Substitutions in a nanobody designed against an S4 domain protein

Target, an RNA-binding S4 domain-containing protein from Alphaproteobacteria: MPETPTEGLRLDKWLWRARFFKTRGLAAKTAEKGFRLNGERSRKTHALVRPGDVLTFRQGAEVRVVRVRALGTRRGPAPEAATLFEDLDPPTAGAGR

Starting nanobody (VHH): EVQLVESGGGLVQAGGSLRLSCAASGFTVSDRNFYWYRQAPGKEREWVAAILRGGSTLYADSVKGRFTISRDNSKNTVYLQMNSLKPEDTAVYYCNVPNLRSPNLLGDYWGQGTQVTVSS

In silico complex, binder last:
Amino acid sequence: MPETPTEGLRLDKWLWRARFFKTRGLAAKTAEKGFRLNGERSRKTHALVRPGDVLTFRQGAEVRVVRVRALGTRRGPAPEAATLFEDLDPPTAGAGR
Amino acid sequence: EVQLVESGGGLVQAGGSLRLSCAASGFTVSDRNFYWYRQAPGKEREWVAAILRGGSTLYADSVKGRFTISRDNSKNTVYLQMNSLKPEDTAVYYCNVPNLRSPNLLGDYWGQGTQVTVSS
């Protein structure tokens, strides 16, 4: 770790911390298949994400679009993990899709 | 089949404005995230703006406050309004939609591009 911490966290660790994937390995494998950081297309699982960044990634059959709210400090329970992001394209808002 | 056709490019003096259009067919524009990219001569293609299907918009730092992305569902078209143009905005502009049937999000549909040239 650098002496002065970066404001970012590795993408695979953040996805795991936010509970989008059960393991960091699964998060990394999914990210290697492709994701977007804001609008930039990437496969770099170690890319740094920061609060305010928007991530587009595949989670199973779903494409998720989330804004990073916080990096967190650990993989906590689901209510804590839900505070780490804002869902910008929730699956439905009272209508099926 | 998904098709994207950009139009509206041209030659404009610095400080001027242009509106680019991306006409879509094979899907409904409100169902997809849309991206504008640009590529200047000798440079890599870079992201410019996005409109998400929920209506949220995102902009690269270099264009914030000058460019506005929007869509018109009745015309199945996405727009990029470019104001206060600079010579550095000179590029071919492309619209882009992710291919959701691709095994990864990097399998995309692209338009043919429209040239924007900003003279000083």

The site lay mostly on the target's strands and adjoining loops. It included a basic patch (Arg36, Arg41, Arg43), a largely nonpolar surface (Val54, Thr56, Phe57, Val63, Val65, Leu88), the acidic Glu86 and Asp89, and further positive charges at Lys33 and Arg58. Residues are numbered sequentially along each chain, not by an antibody scheme. All structures and outcomes here were computed by a predictive model, not measured at the bench. Each variant was built on the current lead, initially the starting nanobody, and compared with it.

Gly54Asn, in CDR2, was predicted to stabilize the complex. Glycine had made no steady contact, whereas asparagine hydrogen-bonded to the backbone of target Leu88. A short amide side chain is well suited to pairing with exposed main chain, which probably accounted for the gain. This variant became the current lead.

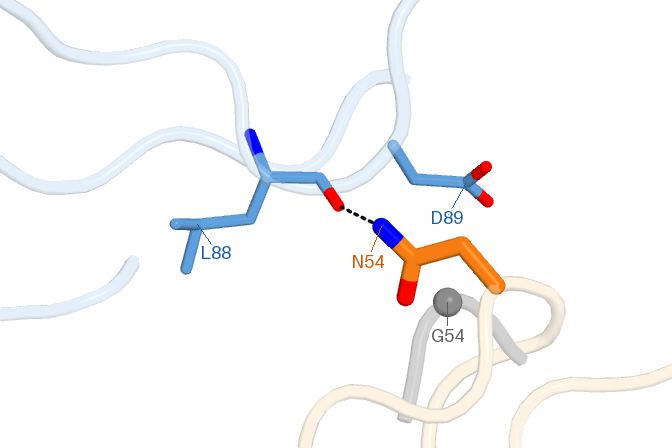
Gly54Asn beside target Leu88 and Asp89, with the old residue in gray, the new side chain in orange and target residues in blue. Dashes in these pictures mark polar contacts in a single prediction; the description keeps to bonds found in a majority of the models.

Ser56Arg, also in CDR2, made the nanobody far less likely to bind, by the model. Serine had no steady partner on the target. With the long, positively charged arginine in its place, the nanobody could not be placed with confidence, so there were no reliable contacts to explain the loss. The substitution was dropped.

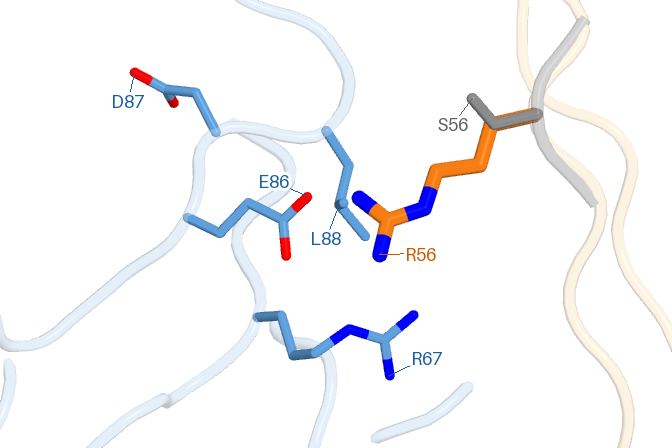
Ser56Arg, with the variant laid onto the earlier design's pose, near target Arg67, Glu86, Asp87 and Leu88.

With Leu100Trp in CDR3, the modelled interaction got weaker. Leucine had only grazed target Val63, and the tryptophan variant gave no dependable binding geometry. The bulky indole may have been hard to accommodate in this loop, although no contact confirmed that. The current lead was unchanged.

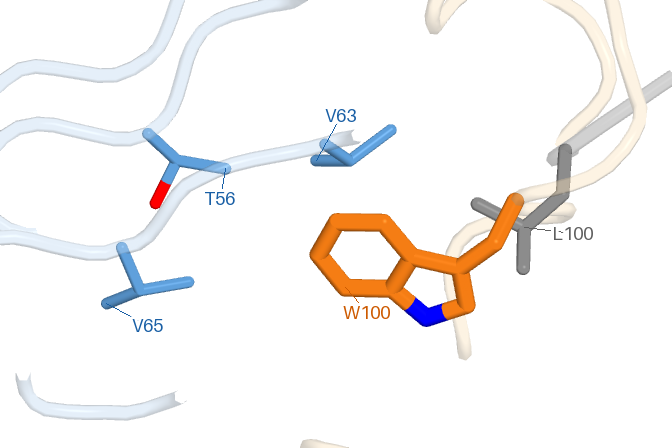
Leu100Trp with target Thr56, Val63 and Val65.

Leu105Ile, further along CDR3, left the predicted stability about the same. Leucine had rested against target Thr56, Phe57 and Val63, while isoleucine, which branches closer to the backbone, made only glancing contact with target Phe35 and Arg43. The contacts did not explain why losing that packing cost so little. Leucine stayed.

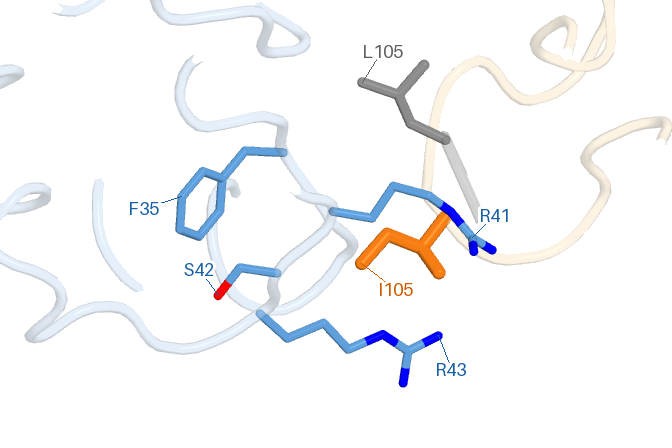
Leu105Ile, with the old binder laid onto the new pose, near target Phe35, Arg41, Ser42 and Arg43.

Arg53Lys, in CDR2, was predicted to destabilize the complex. Both side chains lay against target Asp89 and formed a salt bridge with it, so the contacts did not distinguish them. Arginine's flat guanidinium group offers more ways to hydrogen-bond than lysine's amine, which may have mattered beyond the charge. Arginine was retained.

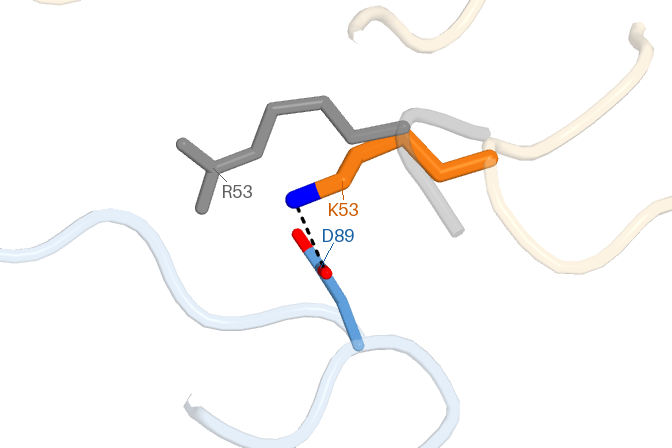
Arg53Lys next to target Asp89.

The CDR2 substitution Leu58Phe weakened the modelled interaction greatly. Leucine had packed against target Val54, but with phenylalanine the model found no convincing arrangement of the two proteins. Both residues are hydrophobic, so the size or rigidity of the ring was the likelier problem. The variant was set aside.

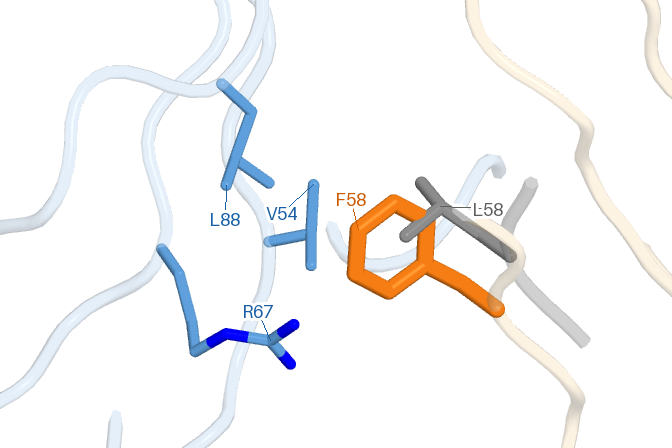
Leu58Phe with target Val54, Arg67 and Leu88.

A variant combining Ser56Arg in CDR2 with Pro103Ser and Asn104Asp in CDR3 was less likely to bind, by the model. Unlike the serine it replaced, binder Arg56 reached the target, packing against Leu88 and forming a salt bridge with Glu86, though close to the like-charged Arg67. Binder Asp104 exchanged asparagine's packing on target Lys33 for a salt bridge with target Arg43. At binder position 103, proline's backbone hydrogen bond to target Arg58 gave way to faint serine contacts with target Lys33 and Arg58. Binder Tyr35 also lost its packing on target Gly39. These losses may have outweighed the new ion pairs, but no single substitution could be blamed. The combination was not kept.

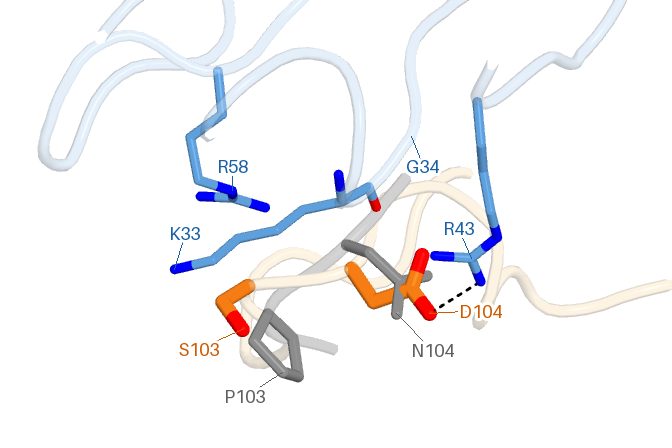
Asn104Asp and Pro103Ser with target Lys33, Gly34, Arg43 and Arg58.

For Tyr35Thr, in CDR1, the prediction was a large destabilization of the complex. Tyrosine had lain against target Arg36 and Gly39, and the threonine variant had no reliably predicted pose. An aromatic ring offers an arginine a broad surface to rest on, which the much shorter threonine presumably could not supply. Tyrosine remained.

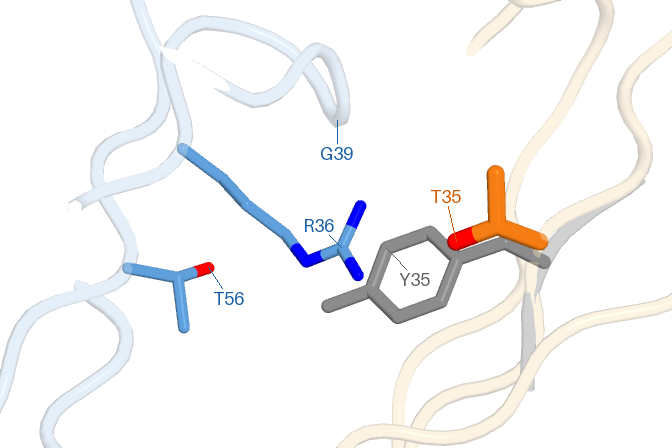
Tyr35Thr with target Arg36, Gly39 and Thr56.

Pro98Asn and Asn104Asp, made together in CDR3, strengthened the modelled interaction. Binder residue 98 brushed target Arg36 both before and after. Binder residue 104 stopped packing on target Lys33 and lightly touched target Arg58, while framework Trp47 gained packing on target Glu40. These small shifts did not clearly explain the result. Removing proline may have let the loop relax, and an added negative charge may have suited the basic surroundings, but the effects could not be separated. Both substitutions entered the current lead.

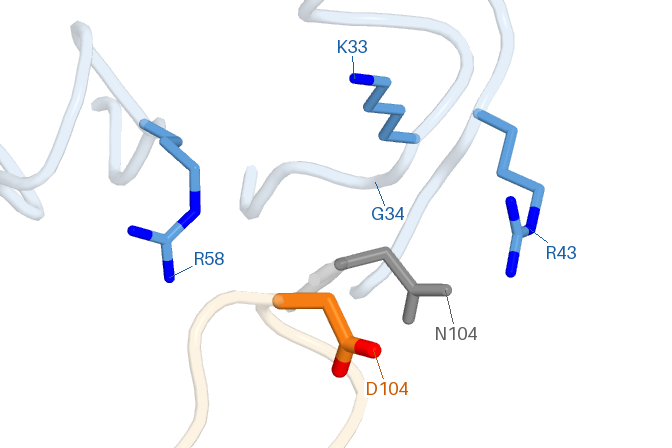
Asn104Asp with target Lys33, Gly34, Arg43 and Arg58.

By the model, Leu100Ala in CDR3 made binding less likely. In this lead the leucine had no steady target contact, and alanine only just reached target Val63. The contacts offered no explanation, though an effect on the shape of the loop was possible. The current lead kept its leucine.

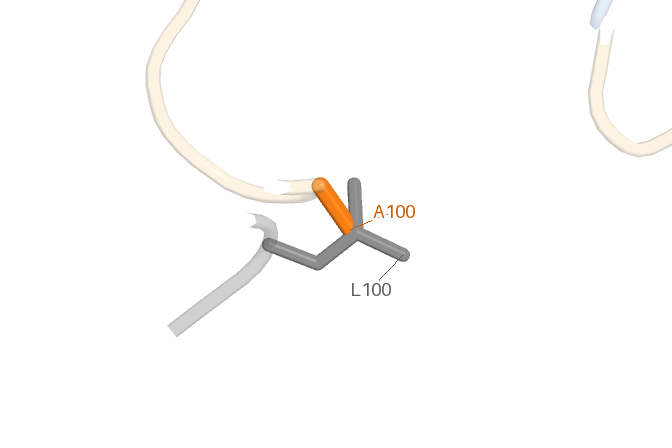
Leu100Ala, with no target residue close enough to be drawn.

Asn33Val, in CDR1, was predicted to make the complex more stable. Asparagine had skimmed target Val65, and valine skimmed both Val65 and Asp89. The larger changes were elsewhere: binder Tyr35 gained a hydrogen bond to target Arg36, binder Leu52 packed against target Asp89, and binder Arg53 hydrogen-bonded to the backbone of target Val63. In exchange, binder Tyr35, Trp47 and Leu58 lost their packing on target Gly39, Glu40 and Val54, respectively. A small nonpolar residue beside target Val65 may have let the neighbouring side chains settle more favorably. This variant took over as the current lead.

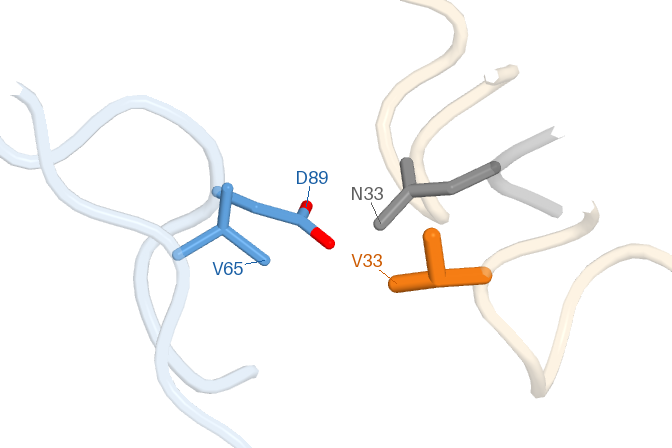
Asn33Val with target Val65 and Asp89.

Arg53Asn, in CDR2, gave a weaker modelled interaction. Asparagine still packed against target Asp89 and hydrogen-bonded to it through both side chain and backbone. However, it lacked arginine's salt bridge to that residue and its hydrogen bond to the backbone of target Val63. Binder Leu105 also came away from target Phe57. Taken with the lysine result, this suggested that the position benefited from arginine's combination of charge, reach and hydrogen-bond donors. The substitution was rejected.

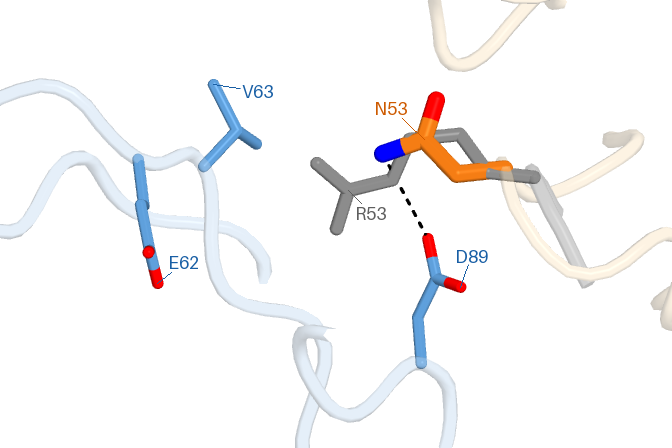
Arg53Asn with target Glu62, Val63 and Asp89.

Asn54Met in CDR2, together with Pro103Gln and Leu105Gln in CDR3, was predicted to destabilize the complex severely. Methionine kept the main-chain hydrogen bond to target Asp89 and packed against target Pro90, but lost asparagine's bond to the backbone of target Leu88. Binder Gln103 had no steady contact where proline had rested on target Lys33. Binder Gln105 kept the backbone pairing with target Lys33 and hydrogen-bonded to the backbone of target Arg58, but gave up leucine's packing on target Phe35, Thr56, Phe57 and Val63. Elsewhere, binder Arg53 gained a salt bridge with target Glu62, and binder Tyr35 lost its hydrogen bond to target Arg36. Removing a polar anchor and placing an amide at a nonpolar surface were both plausible costs, though neither was isolated. None of these substitutions was carried forward.

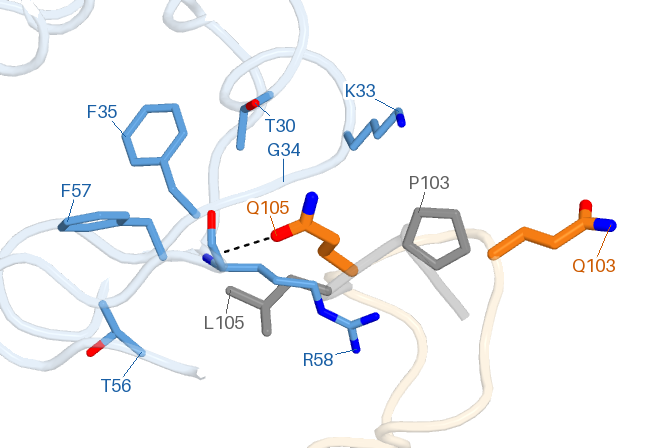
Leu105Gln and Pro103Gln with target Lys33, Gly34, Phe35, Thr56, Phe57 and Arg58.

Ser56Arg, tried alone on the current lead, left the modelled interaction essentially unchanged. Serine had been in marginal contact with target Leu88. Arginine packed against that residue and formed a salt bridge with target Glu86, but again sat near target Arg67, so attraction and repulsion may have roughly cancelled. The contrast with its large penalty in an earlier lead showed that its effect depended on the rest of the nanobody. The current lead stood.

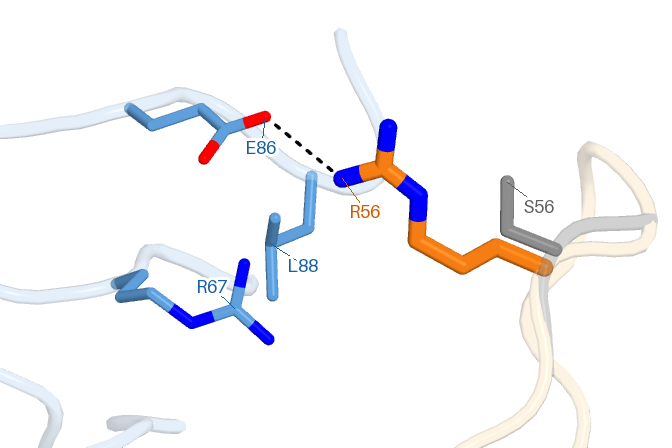
Ser56Arg with target Arg67, Glu86 and Leu88.

When Ser56Arg was joined by Leu100Ala and Arg101Asp in CDR3, the nanobody became more likely to bind, by the model. Binder Arg56 made the same contacts as in the preceding variant. Binder Ala100 formed a backbone hydrogen bond to target Arg58, where leucine had only grazed target Arg58 and Val63. Binder Asp101 lightly touched target Arg58, whereas the arginine it replaced had no steady contact, and framework Tyr37 gained packing on target Gly39. Alone, Ser56Arg had been neutral on this lead and Leu100Ala unfavorable on an earlier one, which pointed to Arg101Asp or to cooperation among the substitutions. Reversing the charge may have helped the loop approach target Arg58, but Arg101Asp was never tested by itself. All three were carried forward.

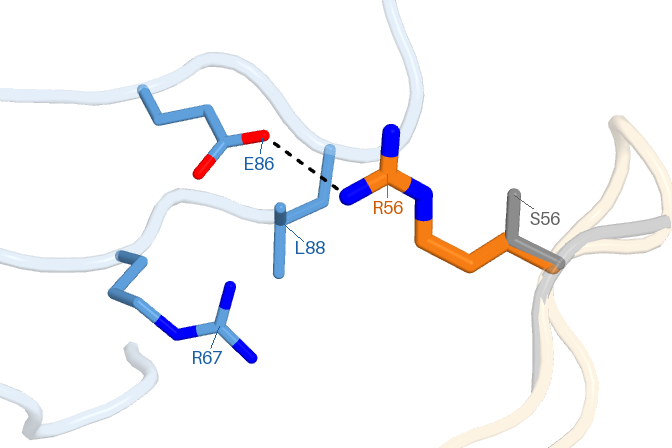
Ser56Arg beside target Arg67, Glu86 and Leu88.

Asn54Pro, in CDR2, lowered the predicted stability of the complex. Proline still packed against target Asp89, but with neither a side-chain amide nor a backbone NH, it lost asparagine's hydrogen bonds to target Leu88 and Asp89. The neighbouring binder Arg53 gained a salt bridge with target Glu62 while losing its packing on target Val63 and its backbone hydrogen bond to target Asp89. Disruption of this network was the probable cause, and asparagine was kept.

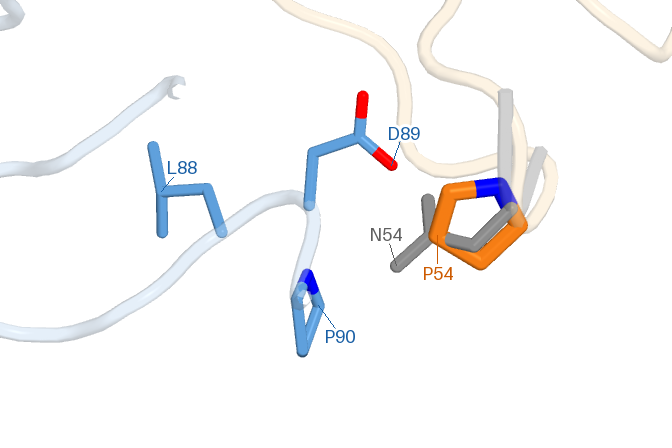
Asn54Pro with target Leu88, Asp89 and Pro90.

The best design overall carried Asn33Val, Gly54Asn, Ser56Arg, Pro98Asn, Leu100Ala, Arg101Asp and Asn104Asp. By the model it was far more likely to bind than the starting nanobody, and its interface was predicted with confidence.

Final nanobody: EVQLVESGGGLVQAGGSLRLSCAASGFTVSDRVFYWYRQAPGKEREWVAAILRNGRTLYADSVKGRFTISRDNSKNTVYLQMNSLKPEDTAVYYCNVNNADSPDLLGDYWGQGTQVTVSS

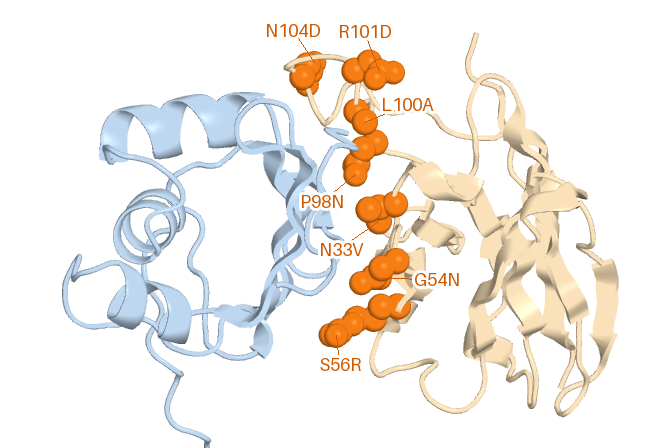
The whole final complex, with the target in pale blue, the binder in pale orange and the side chains that differ from the start as orange spheres.

At the target's basic patch, the predictions favored aromatic, amide and acidic side chains. Binder Tyr35 lay against target Arg36, which also hydrogen-bonded with binder Tyr37, Asn96 and Asn98. Binder Tyr37, Leu106 and Trp110 packed against target Arg41, and binder Trp47 covered target Asn38 and Gly39. Salt bridges joined binder Asp108 to target Arg36 and Arg41, and binder Asp104 to target Arg43. Most of these positions were never varied, so their importance was inferred from the modelled structure.

Around target Leu88 and Asp89, the predictions favored a CDR2 with arginine at 53 for its salt bridge and reach, and asparagine at 54 for its hydrogen bond to the target backbone, flanked by packing leucines at 52 and 58. A small nonpolar valine suited binder position 33. In CDR3, the favored design placed an aliphatic residue at 105 over target Thr56, Phe57 and Val63, and offered the backbone of residues 99, 100 and 102 to target Arg58.

The predictions argued against shrinking binder Tyr35, putting large rings at binder positions 58 or 100, replacing Arg53 even with lysine, and removing the amide of Asn54. A polar residue at 105 was also suspect, though tested only in combination. Binder Arg56 and Ala100 were favored only as a set with Asp101, so neither should be assumed to help alone.